Nanobody mutations against a bacterial DUF309 domain-containing protein

The binder covered a helical surface of a bacterial DUF309 domain-containing protein, where tryptophans and aliphatic side chains lay among charged and polar ones. It was a nanobody (VHH) of 126 residues. All structures and binding outcomes here were predicted by computer, and none was measured.

Target sequence: MREDTEHLEVAYREGLRLFNAGHYWHAHEQWEYCWLRVEGEAATFYKAIIQTAAALVKWQQGNRRGLALNWAKSRQRLLSLPRHYQGLDLVKLRQAMDALDDGASEAPPVLMVVQ

Starting binder: QVQLVESGGGLVQAGGSLRLSCAASGRTDRLYAMGWFRQAQGKEREFVATIKVLTGFEYYTNSVKGRFTISRDDATNTVYLQMNSLKPEDTAIYYCAALLAGYGGDLFRPEAYSYWGQGTQVTVSS

Predicted starting complex, target first:
């Protein structure tokens, strides 16, 4: 139980590092570890950031449809969560991803944990 | 419980195409992956393709890459296997399978999957 919690923290933060380095496929794997071991609002959060990572994998492949489909699902989940969750500003995440999805920006989001 | 209903098998000449379907019903909110395995006469059941439900990421065994495409319709919980450029070596019973979230495991191993369809025969003549 306690060791599982510590592994969850490690996987979460490694996923953030990988995501911010543009390694979205590997980030989603770290967060799947977390998702499969949590419930409720935390599970919704992990599903959302997993789907954001998946959207960005599709974006890197030039697959605009795959970007849009994954982001639409993530966006709905993020709207059900508080603005700040596990140190992330989910409104800023949505704004960056919306801009990317609309073609208004070529800059993917950076996930910064605020203490 | 998840129920899987397959369709689309049949006889086809080499170079031809078939599309398999697998509709999932029941407690589908816990699905992690859905995929296809096949078993040729006298052989063990082997991995063909799987799709992760949450992300849509697709995985294929090497011998079918570029020829087979797995896809999923979220609205109907139906997974498809489009099989093009079929070869006699593709002849097998094709099984749909579903893996639940929380039970992890190797997507490429039949032992990881909890639910199975009855199978549909695909026969490719030379």

Numbering runs sequentially along each chain and follows no antibody scheme. At the start, the binder's CDR2 supplied most of the interface through Lys52, Leu54, Thr55, Phe57 and Tyr59, helped by Tyr32 in CDR1, Ala101 in CDR3 and Asp74 in the framework. Each trial mutated the parent sequence, meaning the best binder up to that point.

Trial 1 was p.Leu54Gly/p.Phe57Leu/p.Gly102Leu. Leu54 had packed against target Trp35, Lys47, Ile50 and Gln51, and Phe57 against target Trp25, His28, Ala54, Val57 and Lys58. Gly102, in CDR3, had grazed target Leu36. Put simply, the binder was predicted to stick far less tightly. No reliable complex emerged. Losing the leucine side chain at 54 may have left a gap, though its effect was not isolated.

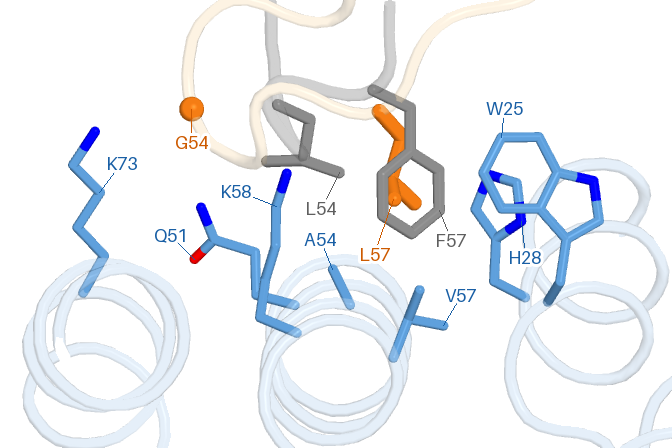
Mutations p.Phe57Leu and p.Leu54Gly are shown near target Trp25, His28 and Gln51, with old side chains gray, new ones orange and target residues blue. The close-ups each come from a single predicted structure, whose polar contacts are dashed; the discussion ignores those that don't recur across predictions.

Trial 2, p.Leu54Phe/p.Phe57Tyr, enlarged the residues resting on target Ile50 and Val57, respectively. With these mutations, the predicted hold loosened greatly. The binder could not be placed with confidence, perhaps because the added ring or hydroxyl crowded the helices.

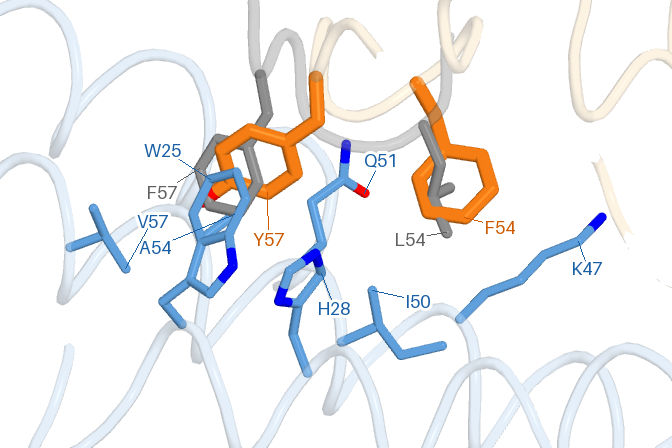
Mutations p.Leu54Phe and p.Phe57Tyr are shown with target Trp25, His28, Ile50 and Val57.

Trial 3, p.Gly104Asp, put an acid in place of a CDR3 glycine that had no lasting target contact. The computed effect was a much looser hold. The binding geometry became uncertain, and the parent's contacts did not explain why.

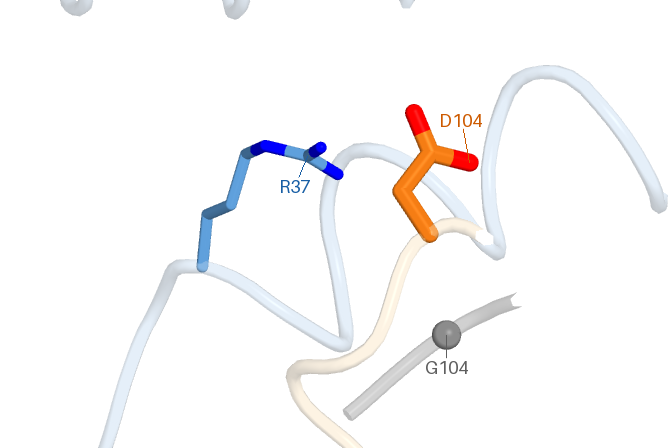
Mutation p.Gly104Asp is shown with target Arg37.

Trial 4, p.Leu54Asp/p.Gly102Asn, replaced the leucine against target Trp35 and Ile50 and the glycine beside target Leu36. The variant was predicted to be far looser than the parent sequence. It had no dependable placement. Burying a carboxylate among nonpolar groups is costly, which made position 54 a plausible cause.

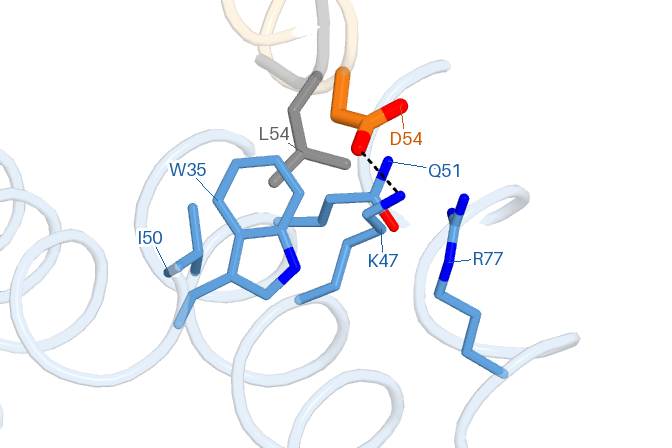
Mutation p.Leu54Asp is shown with target Trp35, Lys47, Ile50 and Gln51.

Trial 5 was p.Tyr32Arg/p.Lys52Glu/p.Phe57Glu. Tyr32 had lain against target Glu32, Trp35 and Leu36, hydrogen bonding to the glutamate. Lys52 had formed a salt bridge with that glutamate and a hydrogen bond to target His28, and Phe57 had covered target Trp25. In simulations, the variant bound far less favorably than the parent sequence. No clear arrangement resulted. Charge repulsion at 52 and lost nonpolar packing at 57 could both have contributed.

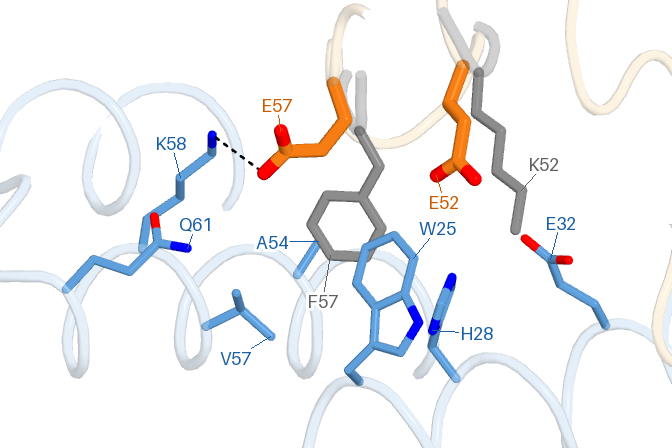
Mutations p.Phe57Glu and p.Lys52Glu are shown with target Trp25, His28 and Glu32.

Trial 6, p.Phe57Ile, changed only the ring lying against target Trp25, His28 and their neighbors. In short, the modelled binder stuck much less tightly. Its position was unresolved. Isoleucine is also hydrophobic, so shape probably mattered, possibly its branch next to the backbone.

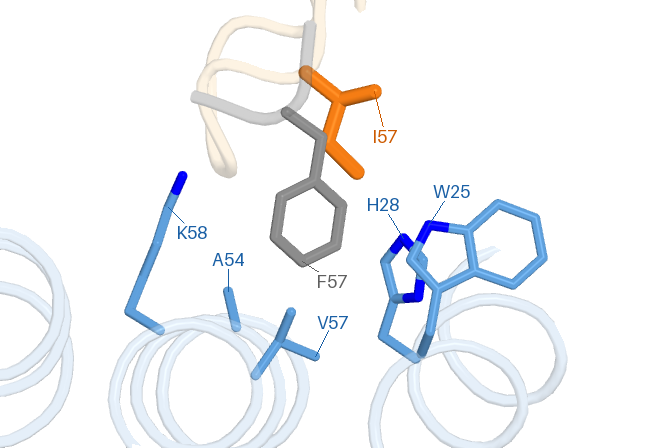
Mutation p.Phe57Ile is shown with target Trp25, His28, Ala54, Val57 and Lys58.

Trial 7, p.Tyr32Phe/p.Lys52Glu/p.Leu54Gln, altered the tyrosine and lysine bonded to target Glu32, along with the leucine on target Ile50. With these mutations, the computed hold weakened sharply. No trustworthy structure was obtained. An acid facing the target's glutamate and a polar amide at 54 were both likely liabilities.

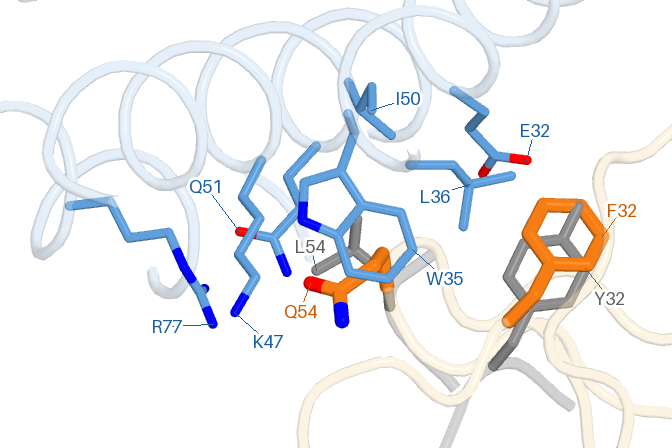
Mutations p.Leu54Gln and p.Tyr32Phe are shown with target Glu32, Trp35, Leu36 and Ile50.

Trial 8, p.Tyr32Phe/p.Gly102Val, removed the hydroxyl bonded to target Glu32 and enlarged the glycine that brushed target Leu36. The predicted effect was a tighter hold, and this became the parent sequence. Phe32 kept the packing against target Glu32, Trp35 and Leu36, so the hydrogen bond appeared dispensable. Val102 made no persistent contact. It may have restrained CDR3, but the contacts did not explain the gain, and neither mutation was tested alone.

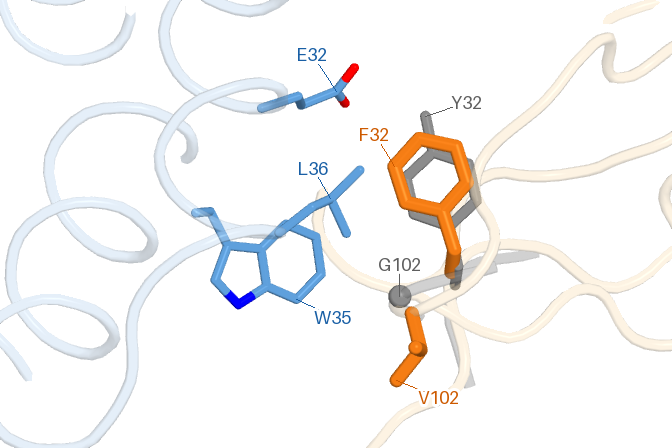
Mutations p.Tyr32Phe and p.Gly102Val are shown with target Glu32, Trp35 and Leu36.

Trial 9 was p.Phe32His/p.Phe57Tyr/p.Ala101Met. Phe32 and Phe57 had rested on target Trp35 and Trp25, respectively, while Ala101 just reached target Leu36. The prediction was a far looser binder than the parent sequence. It found no convincing placement, perhaps because more polar rings or a bulkier residue at 101 disturbed the packing.

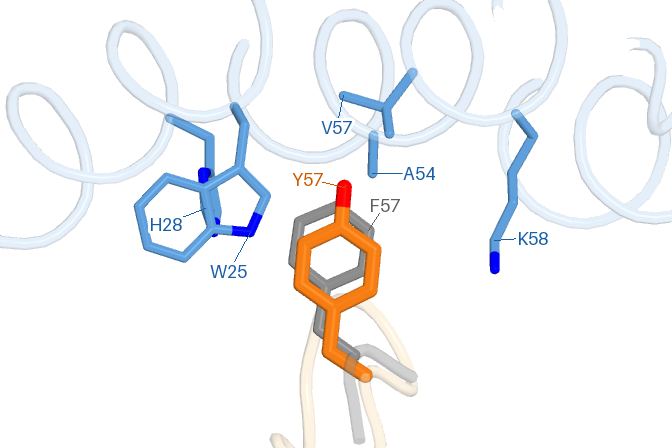
Mutation p.Phe57Tyr is shown with target Trp25, His28 and Val57.

Trial 10, p.Phe57Leu, exchanged the ring touching target Trp25, His28, Ala54, Val57 and Lys58 for a smaller aliphatic group. In simulations, the variant bound about as favorably as the parent sequence, which was retained. Leu57 kept those partners except the lysine. Binder Thr55 gained a backbone hydrogen bond to target Asn70, and binder Tyr59 a hydrogen bond to target Glu29, possibly offsetting the loss. This suggested that the other mutations had caused the drop in trial 1, although the parent differed.

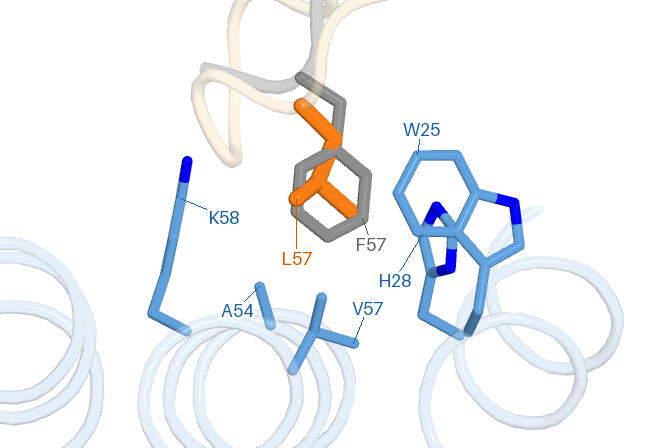
Mutation p.Phe57Leu is shown with target Trp25, His28, Val57 and Lys58.

Trial 11 was p.Leu31Ile/p.Phe32Met/p.Ala101Tyr. Leu31, in CDR1, had skimmed target Trp35, Phe32 had covered target Glu32, Trp35 and Leu36, and Ala101 had grazed the last of these. Put simply, the binder was expected to stick far less tightly. Ile31 had no steady contact, Met32 kept the ring's partners, and Tyr101 lay against target Leu36 and Arg37. These contacts did not account for so large a loss, though a flexible methionine may have packed less well than a flat ring.

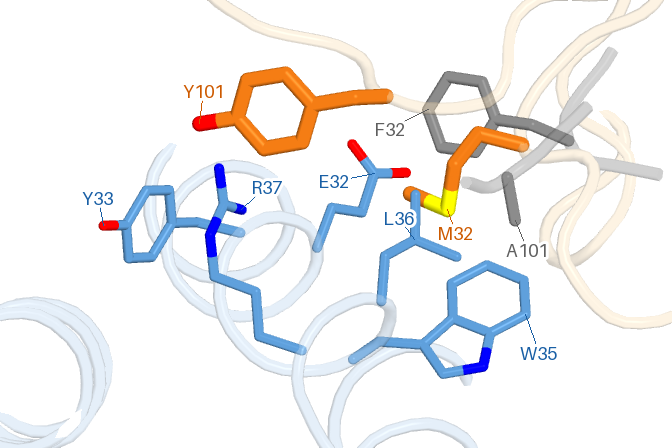
Mutations p.Phe32Met and p.Ala101Tyr are shown with target Glu32, Trp35, Leu36 and Arg37.

Trial 12 was p.Phe57Leu/p.Leu99Met/p.Tyr103Lys. Phe57 had occupied the patch around target Trp25, while Leu99 and Tyr103 in CDR3 had no stable target contact. With these mutations, the predicted hold tightened, and all three entered the parent sequence. Leu57 packed as in trial 10, the hydrogen bonds to target Asn70 and Glu29 reappeared, and binder Tyr59 also hydrogen bonded to target Trp25. Met99 made no lasting contact, while Lys103 leaned on target Arg37 despite their like charges. Since p.Phe57Leu alone had been neutral, the gain probably needed one or both CDR3 mutations.

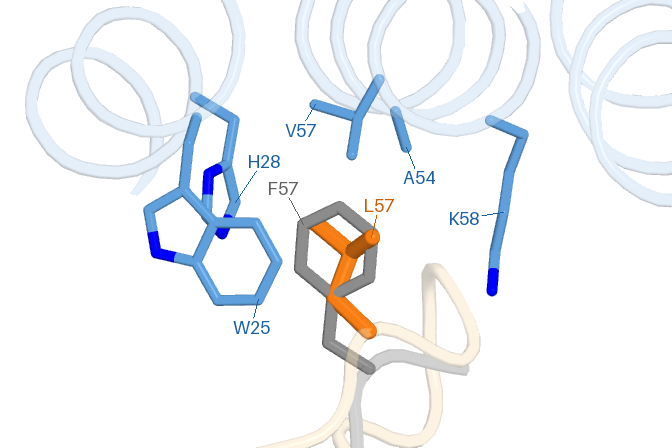
Mutation p.Phe57Leu is shown with target Trp25, His28, Ala54 and Val57.

Trial 13 repeated p.Gly104Asp, now at a glycine that lightly touched target Arg37. The computed effect was a tighter hold, and the mutation was carried forward. Asp104 formed a salt bridge with that arginine, and binder Lys103 still packed against it without the close approach of like charges. The same mutation had been very damaging in trial 3, so the intervening changes had presumably positioned CDR3 to use the acid.

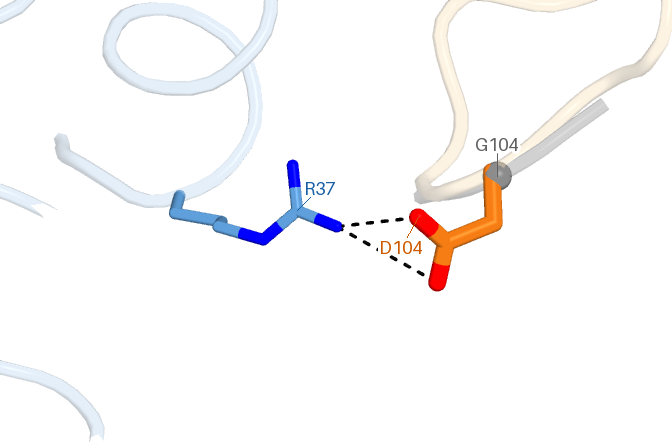
Mutation p.Gly104Asp is shown beside target Arg37.

Trial 14 was p.Leu54Phe/p.Gly56Lys/p.Tyr59His, all in CDR2. Leu54 had sat against target Trp35 and Ile50, Gly56 had brushed target Lys58, and Tyr59 had engaged target Trp25 and Glu29. The variant was predicted to be much looser than the parent sequence. No reliable complex was found. Crowding at 54, a new positive charge near the target's lysine, or loss of the tyrosine's hydrogen bond might have been responsible.

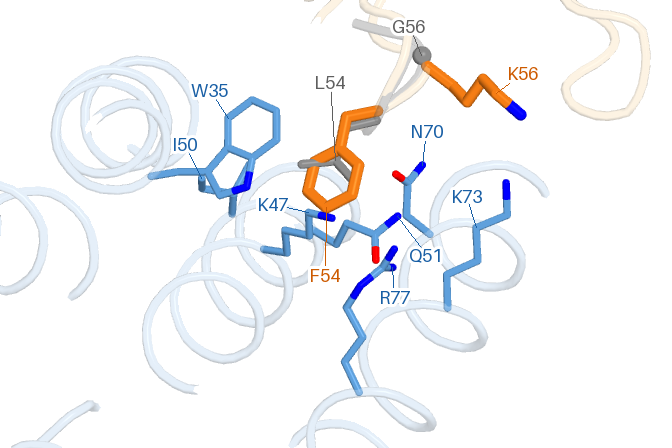
Mutations p.Leu54Phe and p.Gly56Lys are shown with target Trp35, Ile50, Asn70 and Lys73.

Trial 15, p.Leu54Phe/p.Leu57Lys, replaced the leucines resting on target Trp35 and Trp25, respectively. In simulations, it bound far less favorably than the parent sequence. Its placement was uncertain. Every variant with Phe54 had fared badly, suggesting limited room, but a charge in the largely nonpolar site at 57 could equally have been the cause.

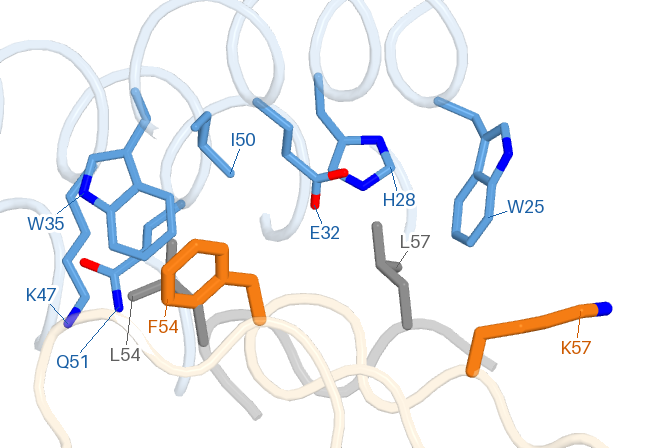
Mutations p.Leu54Phe and p.Leu57Lys are shown with target Trp25, His28, Trp35 and Ile50.

Trial 16, p.Leu54Ile, substituted an isomer for the leucine among target Trp35, Lys47, Ile50 and Gln51. In short, the modelled binder stuck far less tightly. Ile54 kept most of those partners and the backbone hydrogen bond to target Gln51, but lost target Ile50. Moving the branch probably left part of the pocket unfilled, implying that hydrophobicity alone was insufficient.

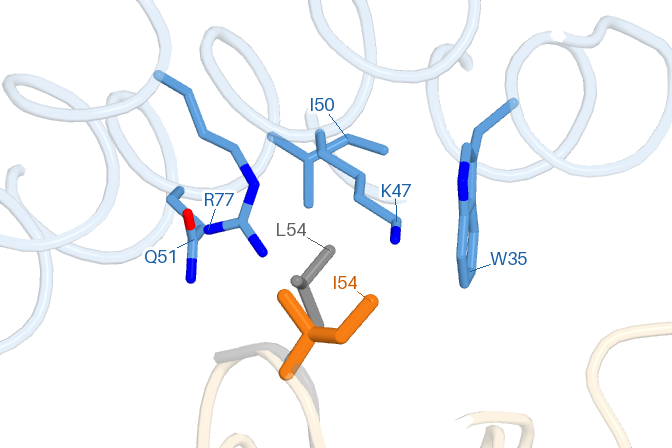
Mutation p.Leu54Ile is shown with target Trp35, Lys47, Ile50 and Gln51.

Trial 17 was p.Tyr59Val/p.Ala101Val/p.Lys103Glu. Tyr59 had contacted target Trp25 and Glu29, Ala101 had rested on target Trp35, and Lys103 on target Arg37. With these mutations, the predicted hold loosened. The valines kept their tryptophan contacts, but the hydrogen bond to target Glu29 disappeared. Glu103 only grazed target Leu36 and did not pair with the arginine despite its opposite charge. Either lost interaction could have contributed.

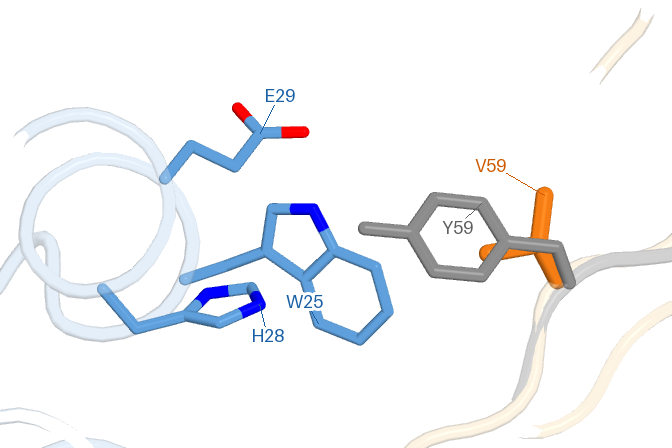
Mutation p.Tyr59Val is shown with target Trp25, His28 and Glu29.

The best design overall came from trial 13. It carried p.Tyr32Phe/p.Phe57Leu/p.Leu99Met/p.Gly102Val/p.Tyr103Lys/p.Gly104Asp and was predicted to bind far better than the start, with a confidently modelled interface.

Final binder: QVQLVESGGGLVQAGGSLRLSCAASGRTDRLFAMGWFRQAQGKEREFVATIKVLTGLEYYTNSVKGRFTISRDDATNTVYLQMNSLKPEDTAIYYCAAMLAVKDGDLFRPEAYSYWGQGTQVTVSS

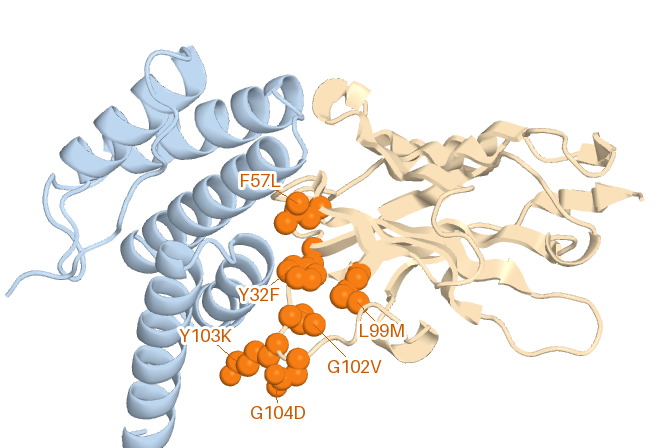
The whole final complex is shown with the target pale blue, the binder pale orange and side chains that differ from the start as orange spheres.

The predictions favored a closely fitting CDR2. That meant leucine at 54, reaching target Ile50, and leucine or phenylalanine at 57, against target Trp25 and His28. Around these, the best design paired binder Lys52 with target Glu32 and His28, binder Tyr59 with target Trp25 and Glu29, binder Thr55 with target Asn70, and binder Asp74 with target Lys73, although positions 55 and 74 were never varied. Phenylalanine at 32 and a small alanine at 101 suited the surface around target Trp35. Aspartate at 104 helped, apparently by pairing with target Arg37, but only in the later parent carrying Met99, Val102 and Lys103.

The predictions disfavored isoleucine at 54 or 57 even as a single mutation. Every other replacement of Leu54, charged residues or tyrosine at 57, glutamate at 52, histidine or methionine at 32, and larger residues at 101 also appeared only in poorer designs, though always alongside other mutations.